A minibinder against a PVC group monooxygenase domain protein

The surface we are looking at is a stretch of beta strands and flanking loops, where exposed hydrophobic side chains lie among charged ones. It belongs to our target, a copper type II ascorbate-dependent monooxygenase C-terminal domain-containing protein from the PVC group. A 72-residue minibinder covers it, mainly with its first and third helices. Every structure and outcome here is computed, and nothing comes from a binding measurement.

Target sequence: MGLVFAKDKPQYEVRTVGVAHMGISIPPHTAAHVETKTQRVPFDIPIMGFMPHMHIRGAAFKYEAIDESGKSEILLDIPRYDFNWQLNYSYKTPKLVPRGSTIKVTAVYNNSEGNAANPDPGKRVKWGPQTIDEMMIGYVEYFVPLTEPKVEAK

Starting binder: QPFSYEDFDDLFQRIMEGVEEMMDKGNSPEEIIRVVRKILKKYSKDDDSDGFYEFRSFVMQHVDEILEVYFQ

The predicted pose of the binder on its target:
């Protein structure tokens, strides 16, 4: 759903795509374990917002855009992630990330005794569908025009 | 024999690279989908777990979105 509205009728359709790191492996007794994932951007993407997703050990999440020259720009930096307050973060106007860029997501996990929500800091935690497992998904919301999509490549 | 989630990350990357290459070469969306499905079917012979089903759905969601935007 779009977070920036036209006055009367929507002229855009909101789509969602995610950058996922399914191979995460979070060691036991570790307060700040870092995982990263990159994904190439295959078309110009007018980003409207983000919805980072981790489970109960998720502590921080960051999105970066890396252009073809290797120059990095922070798109969103969430230094204190809370599984119980999973927020959707929006731009007032779309942020264009051009085709050929790379989206890099960085997640930090607290799998230590210091995390009060952690049921078992002694276990290595991997990707899984339950809240006692973990996930790493950098969802990105973007606009697609509703009137007439372009059919010509490039 | 069953694939791990770590293997799925690598396979996802390779599939997305292949999709972009096929788009650049002018392959049709139907050809691209057929190739992606063939790759996924090859791996499903070794792993028919809930994890593989989740991965397959994630791949197809991405491929469908890319093709819809690029060809439409």
């Amino acid at each position: 759903m779009g977070l920036v509205f036209a006055k009367d009728k929507p002229q855009y359709e909101v789509r969602t795509v995610g950058v996922a790191h399914m191979g995460i492996s979070i060691p036991p007794h570790t307060a700040a374990h870092v995982e990263t994932k990159t994904q190439r951007v295959p078309f110009d993407i007018p980003i409207m917002g983000f919805m980072p997703h981790m489970h109960i050990r998720g502590a921080a999440f960051k999105y970066e855009a890396i252009d073809e020259s290797g120059k990095s720009e922070i798109l969103l930096d969430i230094p204190r992630y809370d599984f119980n307050w999973q927020l959707n973060y929006s731009y007032k106007t779309p942020k264009l990330v051009p085709r050929g860029s790379t989206i890099k997501v960085t997640a930090v996990y607290n799998n230590s005794e210091g995390n009060a929500a952690n049921p078992d800091p002694g276990k290595r935690v991997k990707w899984g569908p339950q809240t006692i497992d973990e996930m790493m998904i950098g969802y990105v919301e973007y606009f697609v025009p509703l009137t007439e999509p372009k059919v010509e490549a490039k | 024999q069953p694939f791990s989630y770590e293997d799925f990350d690598d396979l996802f990357q390779r599939i997305m690279e292949g999709v972009e290459e096929m788009m650049d070469k002018g392959n049709s969306p139907e050809e691209i989908i057929r190739v992606v499905r063939k790759i996924l079917k090859k791996y499903s012979k070794d792993d028919d777990s809930d994890g593989f089903y989740e991965f397959r759905s994630f791949v197809m969601q991405h491929v469908d979105e890319i093709l819809e935007v690029y060809f439409q």

Each candidate carries mutations in the binder and is compared with the parent sequence, meaning the best design so far.

Candidate 1. We begin with p.Glu6Tyr and p.Phe71Leu. Glu6, in helix 1, rests against target Gly23, while Phe71, in helix 3, grazes target Val151. The candidate ranks far worse and is dropped. It has no reliably predicted position on the target, so we cannot trace the loss to either mutation.

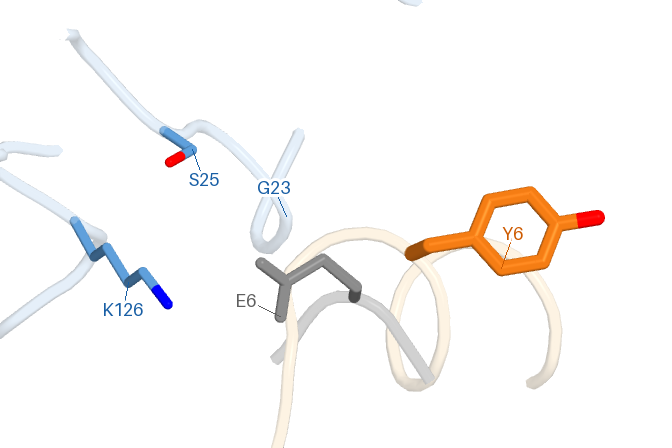
The p.Glu6Tyr mutation overlaid on the parent's pose near target Gly23, Ser25 and Lys126, with the old side chain gray, the new one orange and target residues blue. Throughout, dashed lines are the polar contacts of just the one model drawn; the text goes by what most predictions agree on, which may be fewer bonds.

Candidate 2. Next come p.Gln13Asp in helix 1 and p.Gly51Asn in helix 3. Gln13 brushes target Thr38, and Gly51 has no lasting contact. Predicted binding is improved, and both mutations enter the parent sequence. Asp13 forms a salt bridge with target Lys37, although binder Glu54 lets go of target Trp127. The new charge pair is the likelier explanation, but the two mutations are not tested apart.

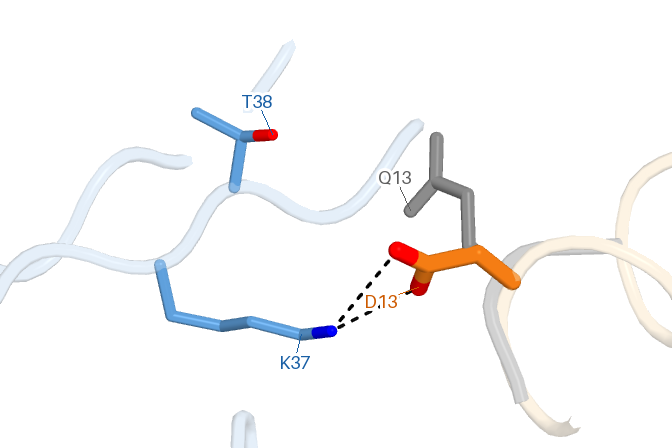
The p.Gln13Asp mutation with target Lys37 and Thr38.

Candidate 3. In helix 1, p.Glu20Pro replaces a glutamate that lies against target Arg40 and pairs with its charge. This scores below the parent sequence and is discarded. Proline only skims target Pro42 and Arg99. It probably suffers from the lost packing, and may also strain the helix, since it lacks a backbone amide hydrogen.

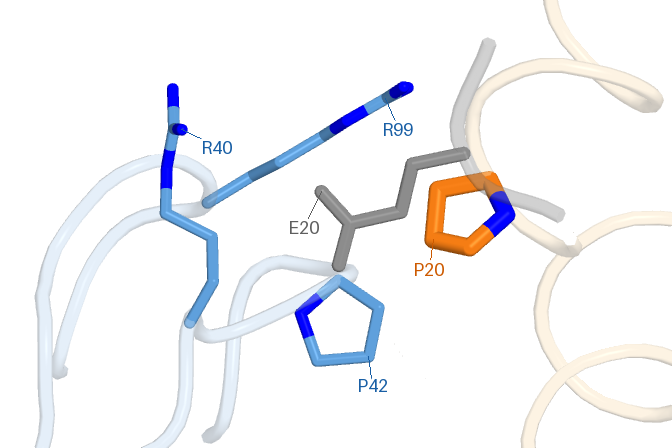
The p.Glu20Pro mutation with target Arg40, Pro42 and Arg99.

Candidate 4. With p.Phe55Arg, a charged side chain replaces a helix 3 ring that leans on target Met22. Predicted binding is essentially unchanged, and the parent sequence stays. Arg55 hardly reaches the methionine, but binder Asp9 gains packing against target Lys37, and binder Glu20 a salt bridge to target Arg99. These changes may offset one another.

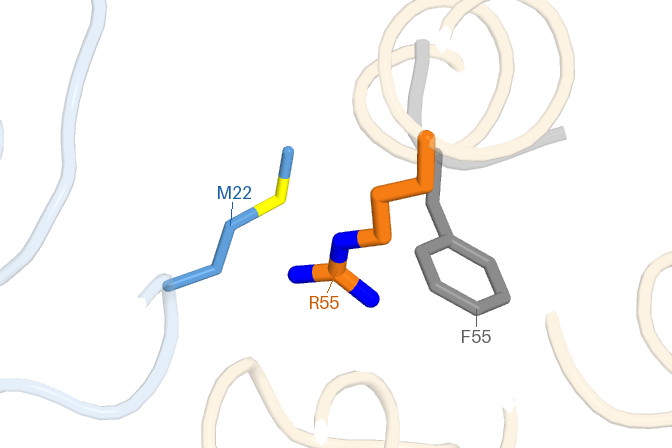
The p.Phe55Arg mutation beside target Met22.

Candidate 5. Now we combine p.Glu20Ser and p.Phe55Tyr, at the positions facing target Arg40 and Met22 respectively. The pair ranks worse and is not kept. Tyr55 preserves the methionine contact, whereas Ser20 scarcely meets the arginine. That suggests serine is too short here, though the tyrosine may contribute.

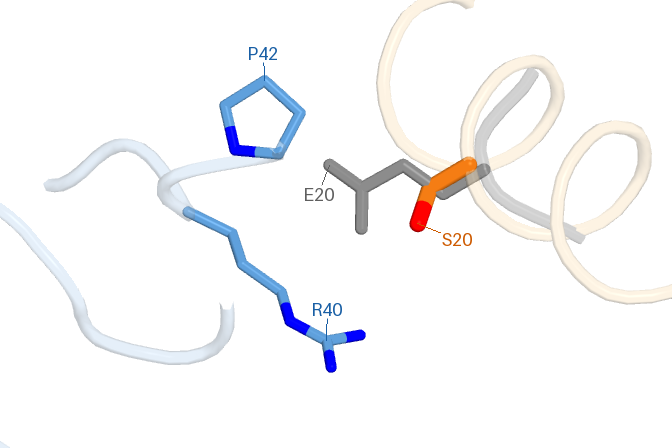
The p.Glu20Ser mutation with target Arg40 and Pro42.

Candidate 6. This one carries p.Asp13Tyr, p.Phe58Met and p.His62Thr. Asp13 pairs with target Lys37; in helix 3, Phe58 covers target Ala20 and Met22, and His62 sits against target Val17. Predicted binding is sharply reduced, so we keep the parent sequence. No dependable model of the complex emerges. Disturbing both contact helices at once may be too much, but we cannot apportion the damage.

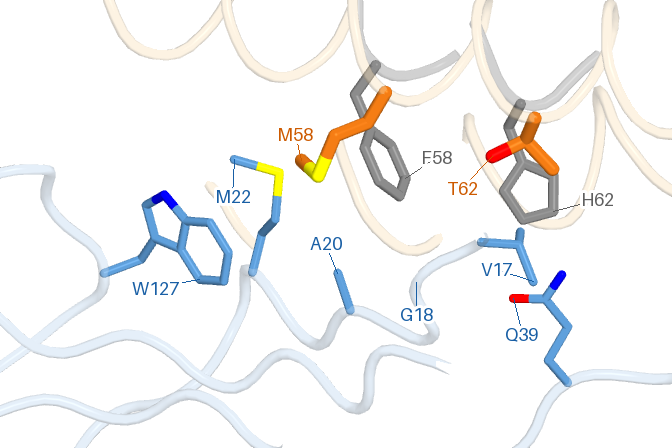
The p.Phe58Met and p.His62Thr mutations with target residues including Val17, Ala20 and Met22.

Candidate 7. Helix 1 receives p.Glu6Asp, p.Asp9Tyr and p.Glu20Gln. Glu6 lightly touches target Gly23, and Glu20 pairs with target Arg40. Asp9 hydrogen bonds to target His21 and the backbone of Met22 and Gly23, and forms a salt bridge with target Lys37. The candidate scores far below the parent sequence and is set aside. Its placement is uncertain. I suspect position 9, because a bulky, neutral tyrosine could hardly reproduce that small carboxylate's network, but the effect is not isolated.

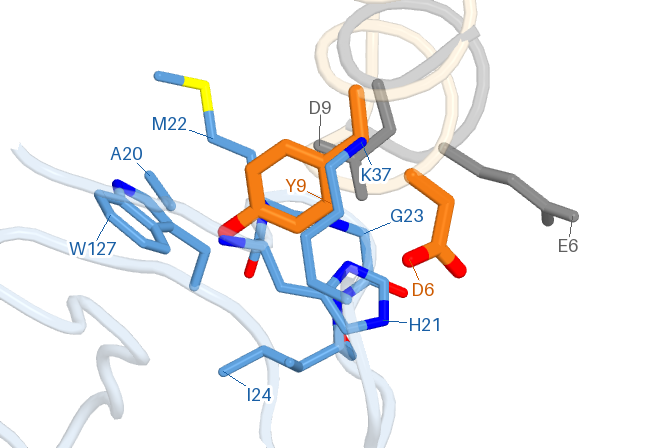
The p.Asp9Tyr and p.Glu6Asp mutations overlaid on the parent's pose near target His21, Met22, Gly23 and Lys37.

Candidate 8. Consider p.Phe12Tyr with p.Phe58Ile. Phe12, in helix 1, lies against target Gln39, and Phe58 against target Ala20 and Met22. Predicted binding is reduced, and neither is retained. Tyr12 adds a hydrogen bond to the glutamine, while Ile58 contacts target Trp127 instead of the old partners. Binder Glu65 and Glu68 also lose contacts with target Arg15, so helix 3 may sit less favorably.

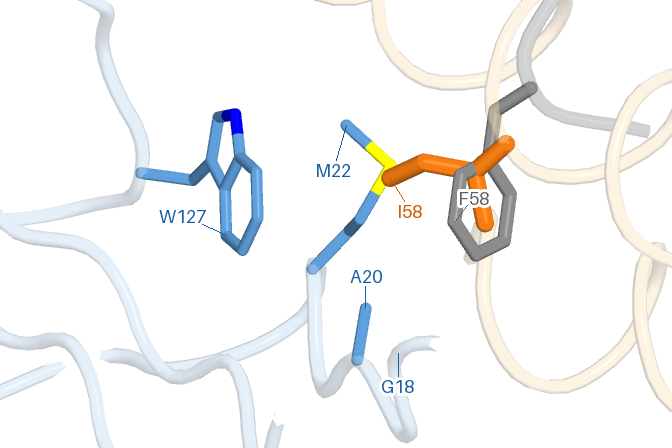
The p.Phe58Ile mutation with target Gly18, Ala20, Met22 and Trp127.

Candidate 9. The single mutation p.Glu20Leu puts a hydrophobic side chain where glutamate packs and pairs with target Arg40. It ranks better and becomes the parent sequence. Leu20 nestles against target Arg40 and Pro42, and binder Tyr70 gains a hydrogen bond and packing with target Arg99, although some contacts elsewhere lapse. The salt bridge is evidently dispensable. What seems to count is covering the proline and the arginine's hydrocarbon stem, which serine and proline do poorly from position 20.

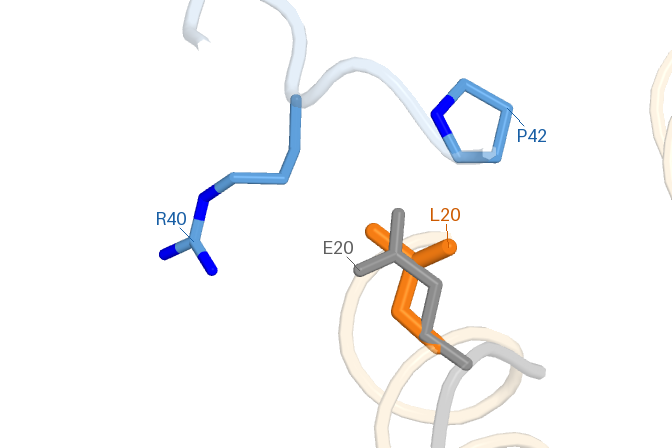
The p.Glu20Leu mutation with target Arg40 and Pro42.

Candidate 10. Here p.Asp13Gln joins p.Glu68Trp. Both acids make salt bridges, Asp13 with target Lys37 and Glu68, late in helix 3, with target Arg15. The result ranks far worse, leaving the parent sequence in place. Gln13 only brushes target Lys37 and Thr38, while Trp68 spreads over target Arg15, Val144 and Leu146. The added packing apparently cannot pay for losing both charge pairs.

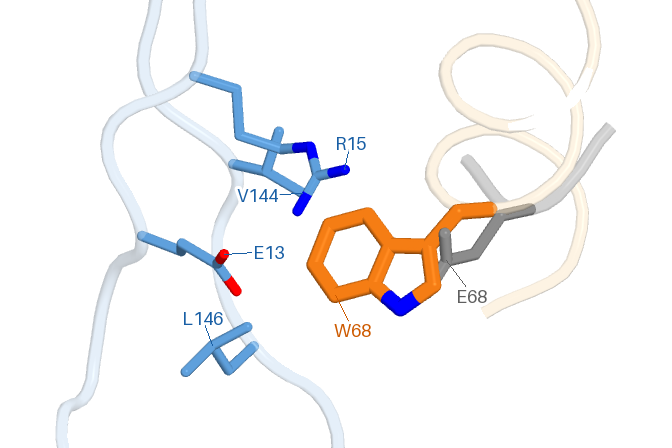
The p.Glu68Trp mutation with target Glu13, Arg15, Val144 and Leu146.

Candidate 11. We turn to p.Glu17Asp, p.Pro29Gln and p.Gln72Arg. Glu17 in helix 1 and Pro29 in helix 2 have no persistent target contact; the terminal Gln72 hydrogen bonds to the backbone of target Pro145. This scores above the parent sequence, and all three are carried forward. Arg72 forms a salt bridge with target Glu13, lies against Val144 and hydrogen bonds to Thr147, despite the nearby positive charge of target Arg15. Binder His62 now bonds to target Gln39, and binder Tyr70 meets target Phe43. Arginine's reach and charge plausibly explain the gain, though its companions could matter too.

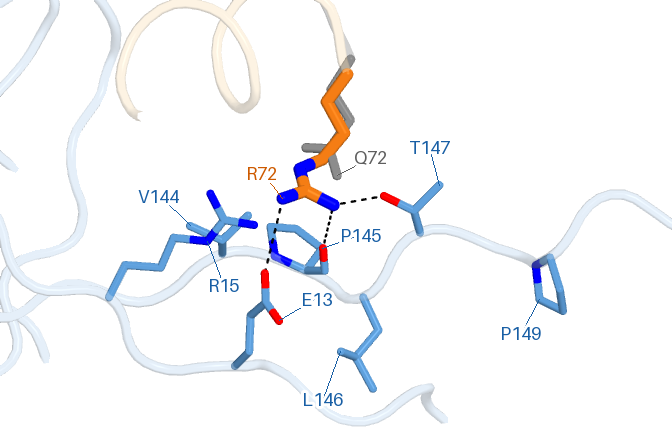
The p.Gln72Arg mutation with target residues including Glu13, Arg15, Val144 and Thr147.

Candidate 12. In helix 3, p.Glu54Phe changes a residue that currently has no stable partner on the target. Predicted binding is reduced, and the glutamate stays. Phe54 settles against target Met22 and Trp127, and binder Phe58 and His62 gain packing, while binder Asp9 loses its packing against target Gly23. These contacts, mostly gains, do not readily explain the result.

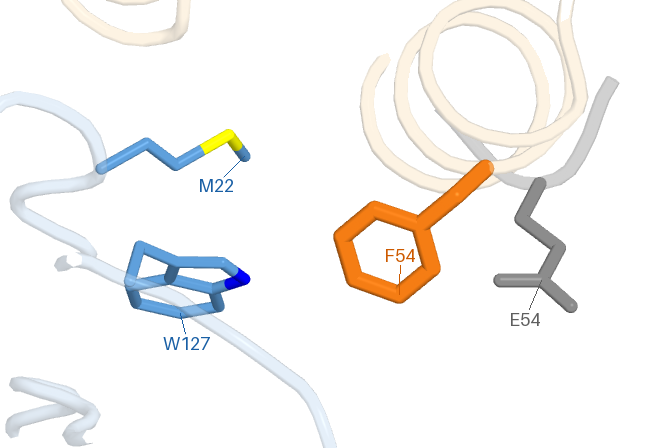
The p.Glu54Phe mutation with target Met22 and Trp127.

Candidate 13. Take p.Asp24Asn, p.Glu68Arg and p.Tyr70Phe together. Asp24, in helix 1, pairs with target Arg99; in helix 3, Glu68 pairs with target Arg15 and Tyr70 rests on target Phe43. The combination ranks worse and is dropped. Asn24 makes a hydrogen bond in place of the salt bridge, and Phe70 makes only glancing contacts. Arg68 sits by the like-charged target Arg15 and pairs with target Glu13, which binder Arg72 releases. Poorer charge matching is a likely cause, perhaps along with the looser packing.

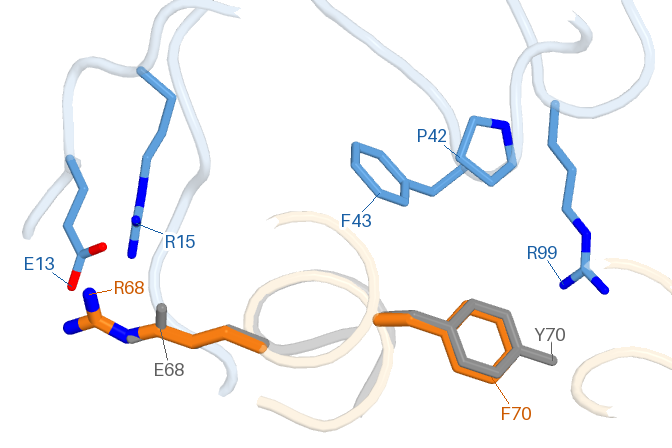
The p.Tyr70Phe and p.Glu68Arg mutations with target Glu13, Arg15, Pro42, Phe43 and Arg99.

Candidate 14. The mutations p.Arg14Glu, p.Ile33Leu and p.Val59Thr fall one in each helix, at positions without steady target contacts. Predicted binding is about unchanged, and the parent sequence stands. The new residues do not engage the target either, which probably explains the indifference, although binder Val69 picks up target Arg15.

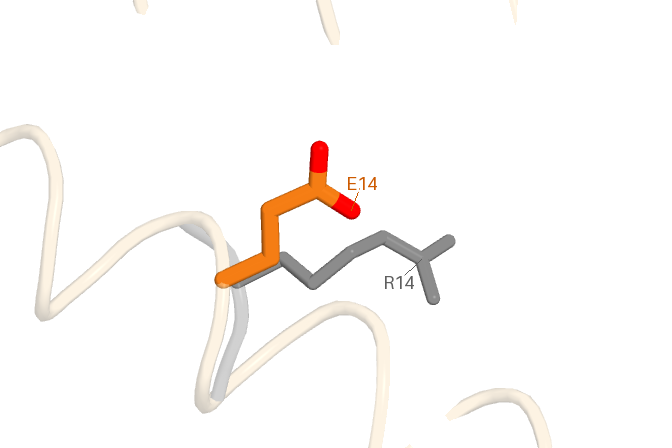
The p.Arg14Glu mutation, with no target residue near enough to draw.

Candidate 15. Now come p.Phe8His, p.Asp9Gly and p.Tyr70Glu. Phe8, in helix 1, touches target Met22, Asp9 holds its network around target His21 and Lys37, and Tyr70 contacts target Phe43. The candidate scores far below the parent sequence and is rejected. No trustworthy bound arrangement is found. Glycine cannot supply aspartate's side-chain bonds and tends to loosen helices, but making two aromatic contacts more polar may also hurt.

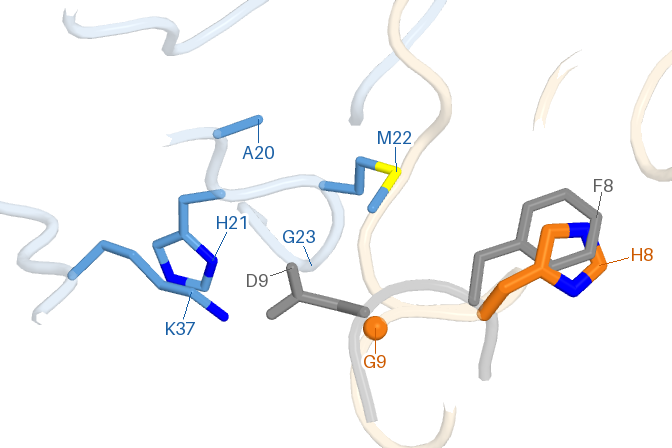
The p.Asp9Gly and p.Phe8His mutations overlaid on the parent's pose near target His21, Met22, Gly23 and Lys37.

Candidate 16. With p.Phe12Ile, a branched side chain replaces a ring that now lightly touches target Met22 and Gln39. It ranks worse, so phenylalanine remains. Ile12 just reaches target Lys37, while binder Phe8 loses target Met22 and binder His62 loses its bond to target Gln39. The ring may help position its neighbors.

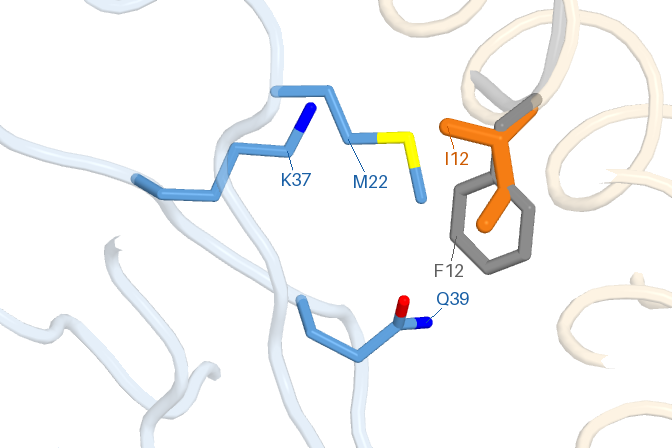
The p.Phe12Ile mutation with target Met22, Lys37 and Gln39.

The best design overall is candidate 11, carrying p.Gln13Asp, p.Glu17Asp, p.Glu20Leu, p.Pro29Gln, p.Gly51Asn and p.Gln72Arg. It ranks far better than the start, and its interface is predicted with confidence.

Final binder: QPFSYEDFDDLFDRIMDGVLEMMDKGNSQEEIIRVVRKILKKYSKDDDSDNFYEFRSFVMQHVDEILEVYFR

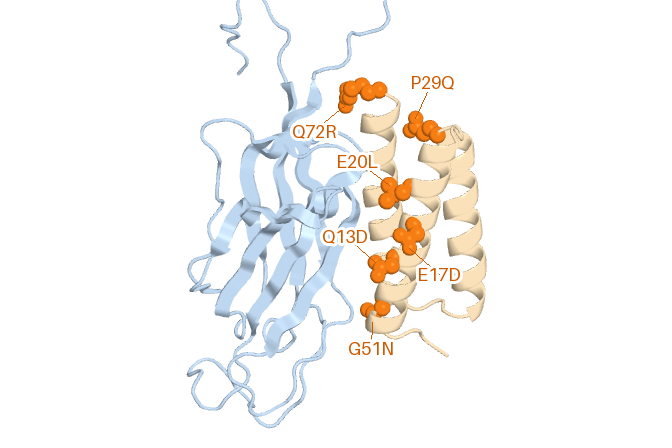
The whole final complex, with the target pale blue, the binder pale orange and side chains that differ from the start as orange spheres.

So what does this target want? Along binder helix 1, the predictions favor aromatic residues at positions 5 and 8 around target Met22, phenylalanine at 12, and small acids at 9 and 13 facing target Lys37, with Asp9 also bonding to the target's backbone. At position 20 they favor leucine against target Arg40 and Pro42, the only gain traced to a single mutation.

Elsewhere, they favor acids at binder positions 24 and 68 opposite target Arg99 and Arg15, keeping Phe58 and His62, hydrophobic packing from 66, 69 and 70 around target Pro42 and Phe43, and arginine at 72 reaching target Glu13. Much of this rests on modelled contacts and grouped mutations. The predictions argue against proline or a very short side chain at 20, against stripping away the acids at 9, 13, 24 and 68, and against assuming that extra aromatic contact, as at 54 or 68, makes a better design.